# A nanobody against a bacterial glutaredoxin domain-containing protein

The starting design is a nanobody that lays its third complementarity-determining region (CDR3) along a strand of its target, a bacterial glutaredoxin domain-containing protein. The structures are models, and every verdict on binding is a prediction drawn from them, not a measurement.

Target sequence: MMKRVVLYTMNRCPHCETAKKYLAQQGIKYRLCNTSTPAGRKEFNLTGYRGVPVLKIGDQFLNGFTIKGFQQLYHQK

Starting design: QLQLVESGGGLVQAGGSMRLSCAASRNIGGYIMGWHRQAPGKQRELVAKIRGTSADYADSVKGRFTISRDNTKNTVYLQMNSLKVEDTAVYYCAALDPSTNIMYWGQGTQVTVSS

Backbone model:
Amino acid sequence: MMKRVVLYTMNRCPHCETAKKYLAQQGIKYRLCNTSTPAGRKEFNLTGYRGVPVLKIGDQFLNGFTIKGFQQLYHQK
Amino acid sequence: QLQLVESGGGLVQAGGSMRLSCAASRNIGGYIMGWHRQAPGKQRELVAKIRGTSADYADSVKGRFTISRDNTKNTVYLQMNSLKVEDTAVYYCAALDPSTNIMYWGQGTQVTVSS
Repeated sequence: MMKRVVLYTMNRCPHCETAKKYLAQQGIKYRLCNTSTPAGRKEFNLTGYRGVPVLKIGDQFLNGFTIKGFQQLYHQK
Repeated sequence: QLQLVESGGGLVQAGGSMRLSCAASRNIGGYIMGWHRQAPGKQRELVAKIRGTSADYADSVKGRFTISRDNTKNTVYLQMNSLKVEDTAVYYCAALDPSTNIMYWGQGTQVTVSS
């Protein structure tokens, strides 16, 4: 069961790079939404979150990247 | 999986008071609990949050709103006094698990303040 993953990032964001590296290492496909672009900012504003990184995993959210939180949401039923 | 259900919203005259409740499906002692609100056409904003006994508020509600929690009832409250028309919004309960950064949301309750 593969969940859709959206990673919200901005330019020059070390914590966002940590999330990208982890997802790549795990072979997890995701859509990148760069909030430093007008389209990305508009999409991110609809989520109600203020800071990046944020991950949308299925219908649920991580407000800041953690491996434990990602694994819990990605692998739950 | 934490479920949150808000209640207590409705219609109130400006200057009035209202208390919102947020019932959680399990123990909330380890969570950072909060209230957010979203007025039509505006972004959702943090109103108040509570971590343990420490509460923080948006400047727009300081002195008028009070967040509290009752861990024995797994319930968080928002006491809203001196309500203004500008406080009209859907109010959402939120929980952040600080060990994972997983964020949980309720479905919201409407608060309408009439002049």

Residues are numbered sequentially along each chain, not by an antibody scheme. Binder Asn101 and Met103 form backbone-to-backbone hydrogen bonds with target Asn63 and Phe61, respectively. Between them, binder Ile102 reaches toward a neighbouring target helix, whose beginning meets binder Thr100. From the nanobody framework, Trp105 rests against and hydrogen-bonds to target Tyr49, while Gln43 touches target Asn45.

Each trial is compared with the reference, the best design so far, which is initially the starting design.

## CDR3 along the target strand

In trial 1, Asn101Glu+Met103Val is predicted to diminish binding sharply. In the reference, Asn101 lies against target Asn63, Gly64 and Thr66 and hydrogen-bonds to the Gly64 backbone, while Met103 leans on target Tyr49. The variant cannot be placed reliably, so its contacts are unknown. Glutamate lacks asparagine's hydrogen-bond donor and valine lacks methionine's reach, and either could be responsible.

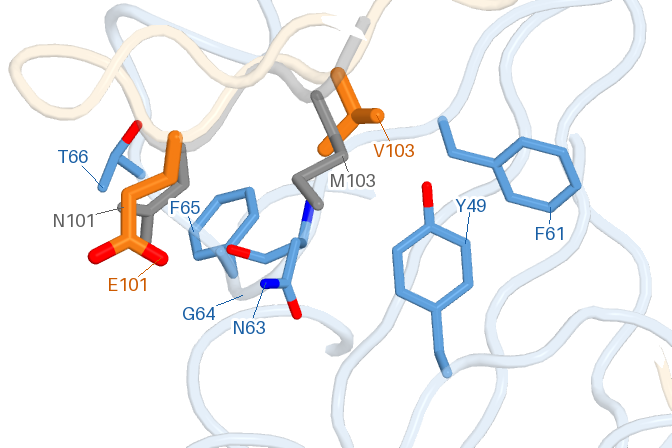
Asn101Glu+Met103Val, with old side chains in gray, new ones in orange, and target residues including Tyr49, Phe61, Asn63 and Gly64 in blue. These views use one predicted model apiece and draw its polar contacts as dashes; the text goes by what most predictions agree on, which may be fewer bonds.

Trial 2, Ile102Leu, is expected to give a far weaker binder. Ile102 nestles between Leu62 on the target strand and Gly69, Gln72 and Leu73 on the helix, whereas the leucine variant has no dependable bound position. The two side chains match in size and are both hydrophobic, which suggests that this pocket is sensitive to where the chain branches.

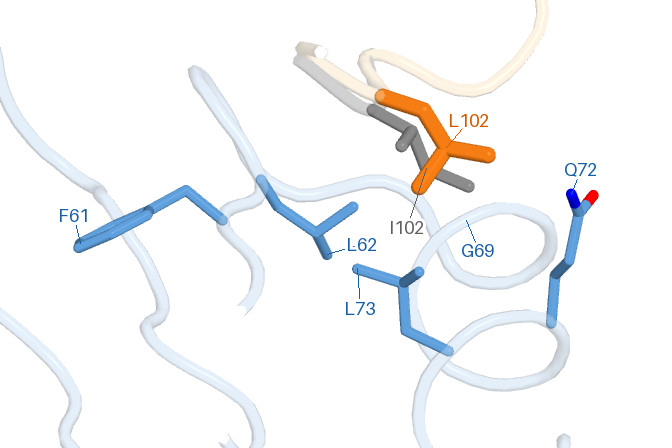
Ile102Leu laid onto the reference pose, beside target Leu62, Gly69, Gln72 and Leu73.

Ile102Ala, in trial 3, underperforms in silico. Its placement is uncertain, but a lone methyl group probably leaves empty much of the space that isoleucine fills between target Leu62 and Leu73.

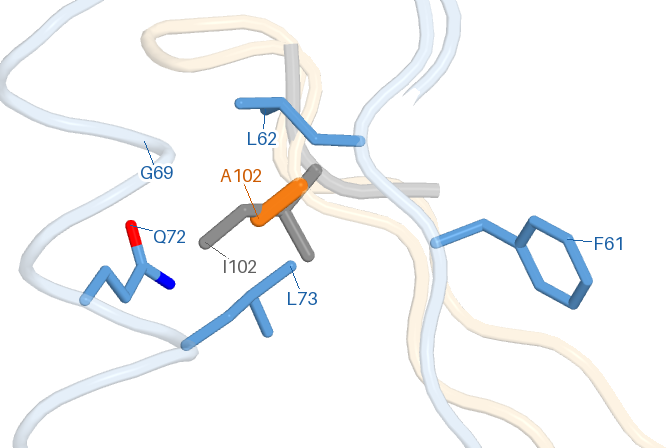
Ile102Ala with target Leu62, Gly69, Gln72 and Leu73.

Trial 4 introduces Asn101Arg+Met103Gln, which is predicted to stabilize the complex and becomes the reference. Both positions keep their backbone pairing. Arg101 still lies along target Asn63, Gly64 and Thr66, but hydrogen-bonds to the backbone of Asn63 in place of Gly64. Gln103 preserves the contact with target Tyr49 and adds a hydrogen bond to Asn63. Long side chains with polar tips may suit this surface by combining packing with hydrogen bonding, although the trial cannot divide the credit between the mutations.

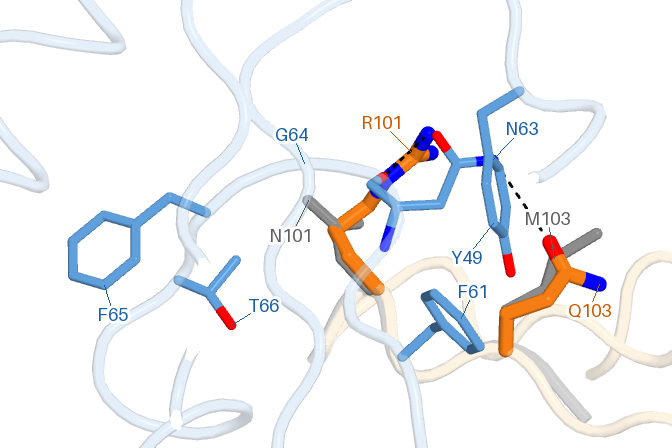
Asn101Arg+Met103Gln with target Tyr49, Phe61, Asn63, Gly64 and Thr66.

In trial 5, Gln103Ile is expected to hurt badly. Glutamine spans target Tyr49 and Asn63, and with isoleucine no convincing arrangement emerges. The new side chain cannot hydrogen-bond, and its branch next to the backbone may fit poorly, as might valine's in trial 1.

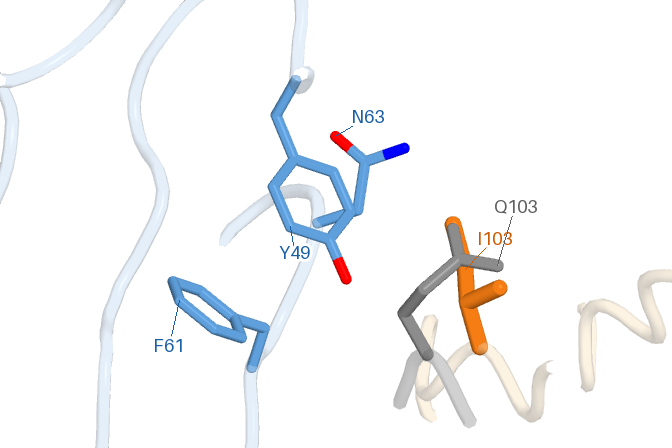
Gln103Ile with target Tyr49, Phe61 and Asn63.

Gln103Asn, in trial 6, is predicted to destabilize the complex severely. The amide survives on a chain shorter by one methylene, and the binding geometry becomes uncertain. A likely reading is that asparagine is too short to serve both target Tyr49 and Asn63.

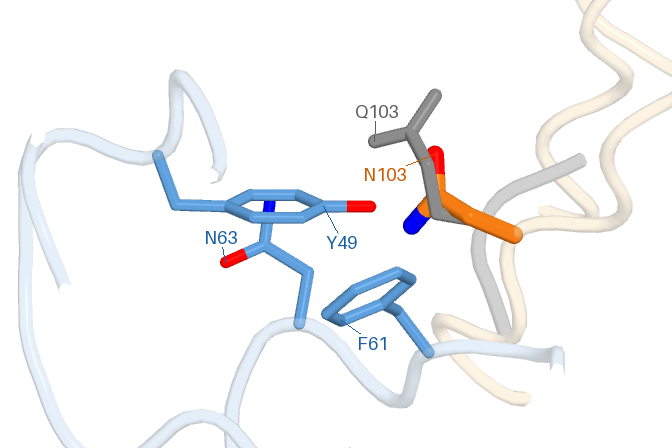
Gln103Asn with target Tyr49, Phe61 and Asn63.

Trial 7, Arg101Ser+Gln103Lys, underperforms by a wide margin in silico. No trustworthy model shows what replaces the reference's bonds to target Asn63. Serine offers less packing surface than arginine, and lysine brings a positive charge toward the target loop bearing Arg50. Either change could contribute.

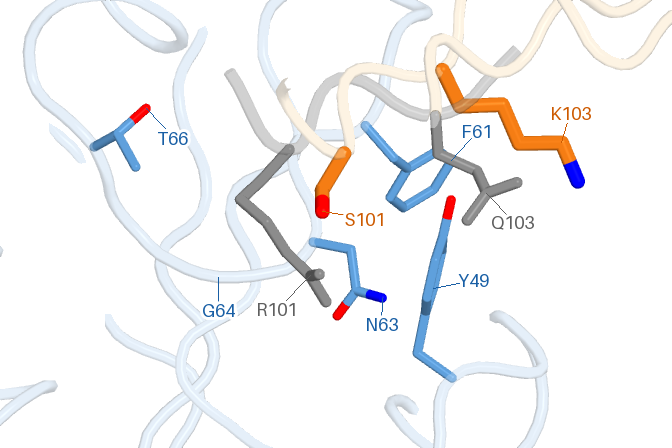
Arg101Ser+Gln103Lys with target Tyr49, Phe61, Asn63, Gly64 and Thr66.

With Ile102Glu in trial 8, the design is expected to be a much weaker binder. It finds no well-defined position on the target. Burying a carboxylate between target Leu62 and Leu73 would strip it of water without an obvious charged partner, a plausible cause of the loss.

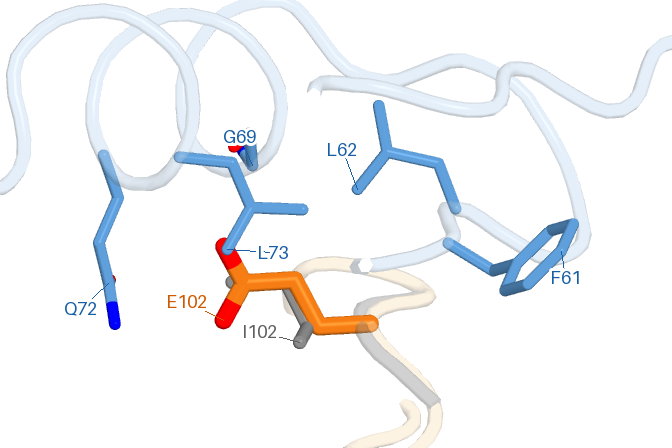
Ile102Glu laid onto the reference pose, beside target Leu62, Gly69, Gln72 and Leu73.

## The rim and the target helix

Trial 9, Ser99Asp, is predicted to boost binding, and Asp99 joins Arg101 and Gln103 in the reference. Serine and aspartate both only graze target Thr66, so direct contacts do not explain the gain. The target is rich in basic residues, including Lys68 at this site, and longer-range attraction is one possibility.

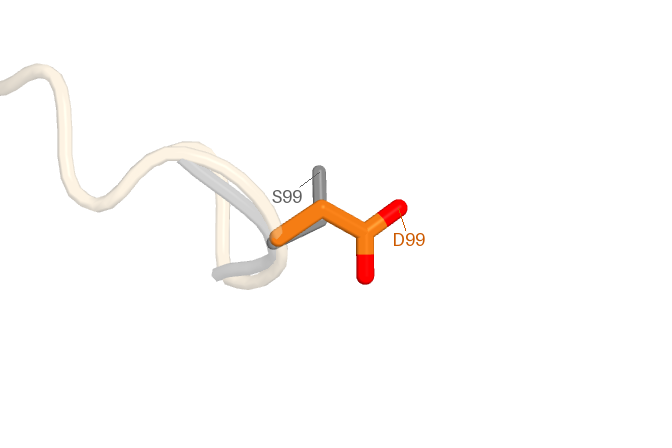
Ser99Asp, with no target residue near enough to be drawn.

Trial 10 repeats Ile102Leu on the updated reference, where it is again predicted to diminish binding greatly. Isoleucine's fit between target strand and helix once more gives way to an unresolved complex. The same result in two backgrounds strengthens the inference that shape matters here.

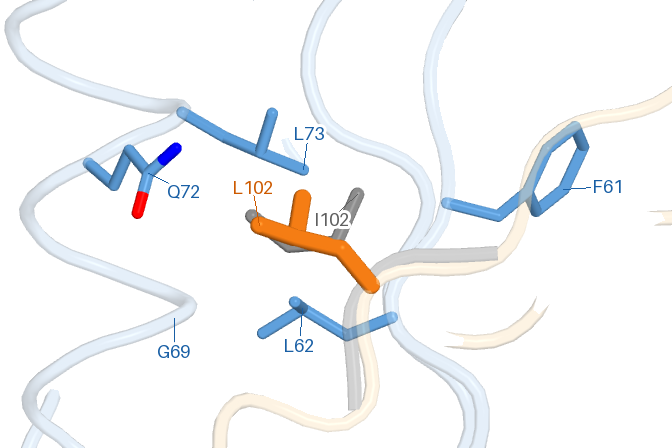
Ile102Leu with target Leu62, Gly69, Gln72 and Leu73.

Gly29Ala, in trial 11, is expected to leave binding essentially unchanged and is not carried forward. Neither residue at this CDR1 position makes a lasting contact with the target, so the added methyl group apparently has little to act on.

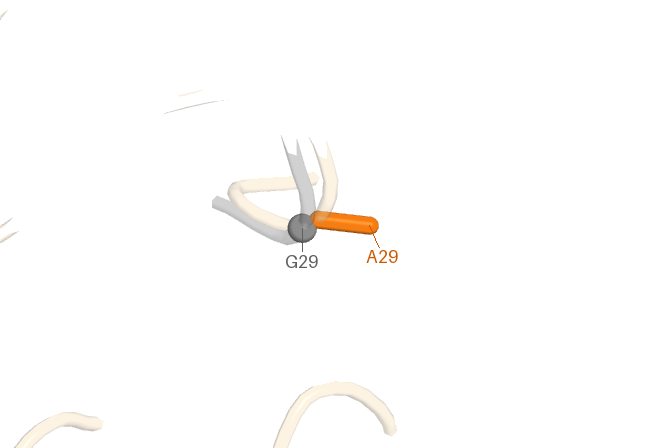
Gly29Ala, with no target residue within drawing range.

In trial 12, Thr100Lys is predicted to destabilize the complex strongly. Thr100 hydrogen-bonds through its backbone to target Thr66 and sits against Lys68 and Gly69. The variant's contacts cannot be assigned, but a long cationic side chain could crowd the start of the helix or be repelled by target Lys68.

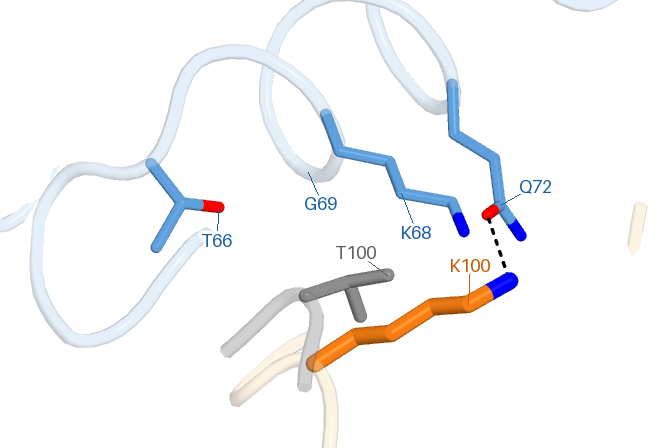
Thr100Lys with target Thr66, Lys68, Gly69 and Gln72.

## The target strand and its neighbouring loops

Trial 13, Arg101Thr+Gln103Phe, performs about level with the reference in silico and is not adopted. The backbone pairing persists. Thr101 touches target Gly64 and Thr66 and bonds to the Gly64 backbone, giving up arginine's additional contacts with Asn63. Phe103 lies against target Tyr49 and Asn63 without glutamine's side-chain hydrogen bond. Elsewhere, binder Trp105 gains a bond to the target Thr47 backbone and contact with Gly48, while binder Gln43 leaves target Asn45. The gains and losses appear to cancel.

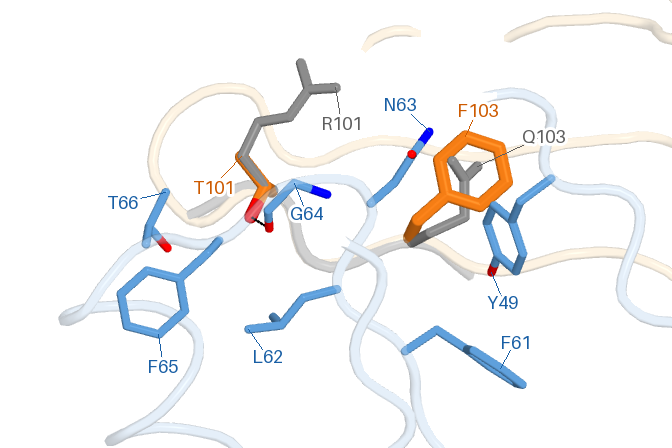
Arg101Thr+Gln103Phe with target Tyr49, Phe61, Asn63, Gly64 and Thr66.

Arg101Gly, in trial 14, is expected to make a far weaker binder. It removes the side chain that runs along target Asn63, Gly64 and Thr66, and no reliable complex results. Glycine could still pair through its backbone, so lost packing and a more flexible CDR3 are reasonable suspects.

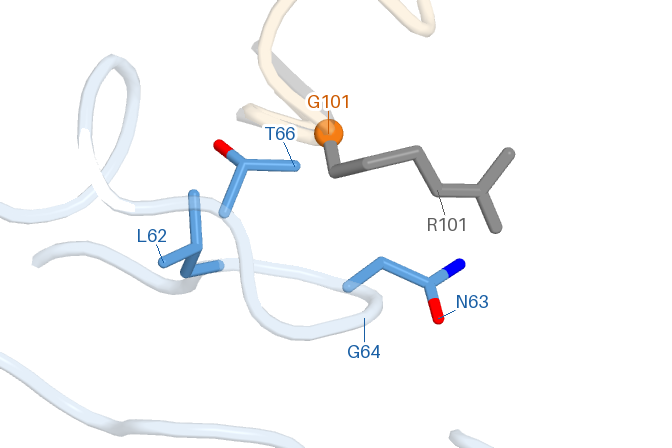
Arg101Gly with target Leu62, Asn63, Gly64 and Thr66.

In trial 15, Thr100Ser is expected to hurt. Serine retains the backbone hydrogen bond to target Thr66 but loses the contacts with Lys68 and Gly69. The residues differ by a single methyl group, which therefore seems to supply useful packing against the helix.

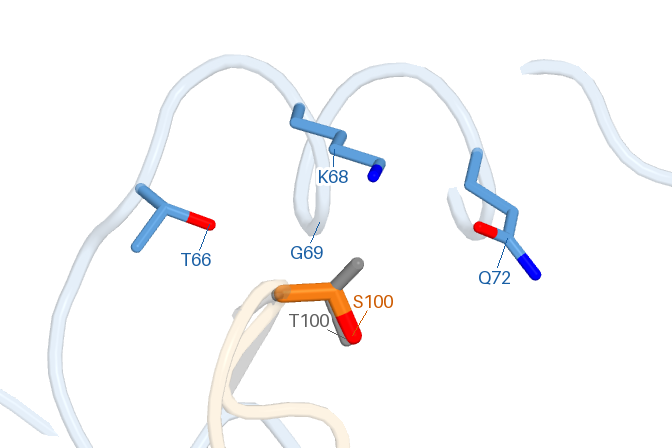
Thr100Ser with target Thr66, Lys68, Gly69 and Gln72.

## CDR1 and the CDR3 contact surface

Trial 16, Tyr31Asp, outperforms the reference in silico and is carried forward with Asp99, Arg101 and Gln103. Neither residue at this CDR1 position touches the target consistently. Binder Arg44 in the framework gains a hydrogen bond to the target Thr47 backbone, but the contacts do not show how the mutation brings this about. A small shift in orientation or attraction to the basic target may be involved.

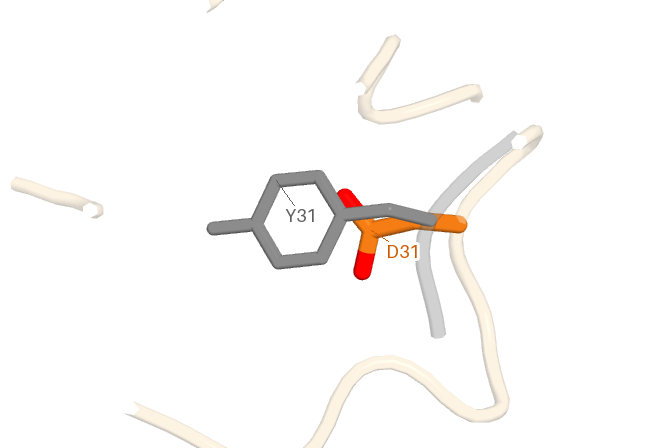
Tyr31Asp, with no target residue close enough to appear.

Leu96Val+Arg101His, in trial 17, is predicted to diminish binding steeply. Position 96 only brushes target Asn63 with either residue. His101 keeps the backbone pairing and packing, but its other hydrogen bond moves from the target Asn63 backbone to that of Gly64. Binder Trp105 also loses both its hydrogen bond and its packing with target Tyr49. That loss may account for much of the decline, though it cannot be traced to either mutation alone.

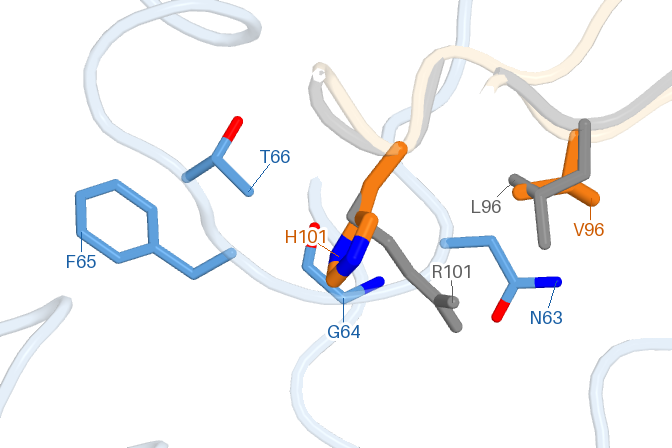
Leu96Val+Arg101His with target Asn63, Gly64, Phe65 and Thr66.

Trial 18, Ile32Val+Arg101Leu, is expected to yield a weaker binder. Position 32 has no persistent target contact before or after. Leu101 maintains the backbone pairing and touches target Gly64 and Thr66, but lacks arginine's packing and extra hydrogen bond at Asn63. This could explain the result, although an indirect effect of Val32 is not excluded.

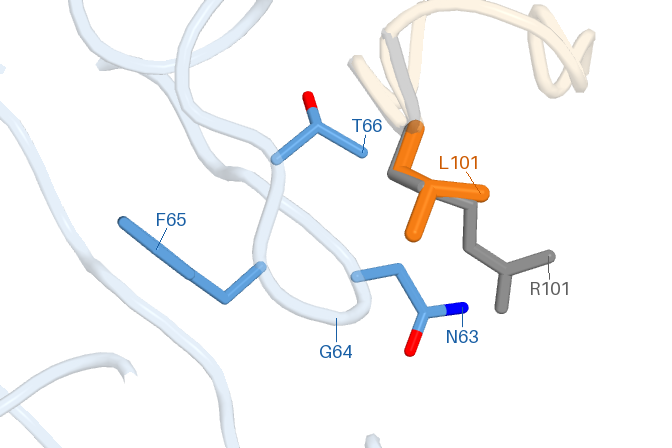
Arg101Leu with target Asn63, Gly64, Phe65 and Thr66.

In trial 19, Ile102Tyr underperforms heavily in silico. The variant has no credible bound arrangement. Its aromatic ring is probably too bulky for the space that isoleucine occupies among target Leu62, Gly69, Gln72 and Leu73.

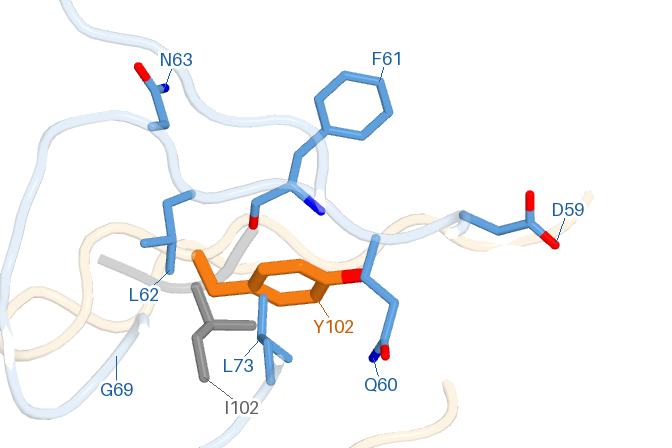
Ile102Tyr laid onto the reference pose, beside target residues including Phe61, Leu62, Gly69 and Leu73.

## The whole interface

The best design overall is that of trial 16, carrying Tyr31Asp+Ser99Asp+Asn101Arg+Met103Gln. It is expected to be a much stronger binder than the starting design, although confidence in its modelled interface is only moderate.

Final design: QLQLVESGGGLVQAGGSMRLSCAASRNIGGDIMGWHRQAPGKQRELVAKIRGTSADYADSVKGRFTISRDNTKNTVYLQMNSLKVEDTAVYYCAALDPDTRIQYWGQGTQVTVSS

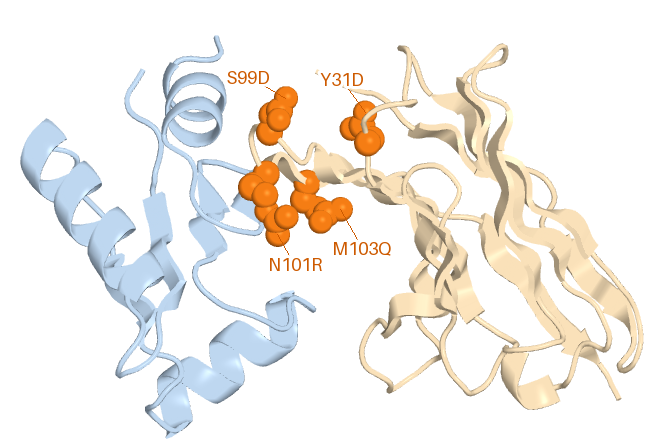
The final complex, with the target in pale blue, the binder in pale orange, and side chains that differ from the start as orange spheres.

The predictions favor a binder whose CDR3 backbone pairs with target Phe61 and Asn63 and places isoleucine at position 102, between strand and helix. Smaller, larger, charged and differently branched replacements all underperform there. At binder position 100 they favor threonine, since serine loses the helix packing and lysine fares much worse.

At binder positions 101 and 103, the favored pair is arginine and glutamine, both hydrogen-bonding to target Asn63, with threonine and phenylalanine a comparable alternative. Position 101 seems to need a side chain that packs and donates a hydrogen bond, though that alone does not guarantee a good result, and glycine is best avoided. Position 103 appears to want an uncharged residue long enough to reach target Tyr49, without a branch next to the backbone.

Around this core, the predictions favor keeping binder Trp105 against target Tyr49 and placing aspartate at binder positions 31 and 99. The benefit of negative charge appears only at these peripheral sites, and it does not extend to the hydrophobic pocket that holds Ile102.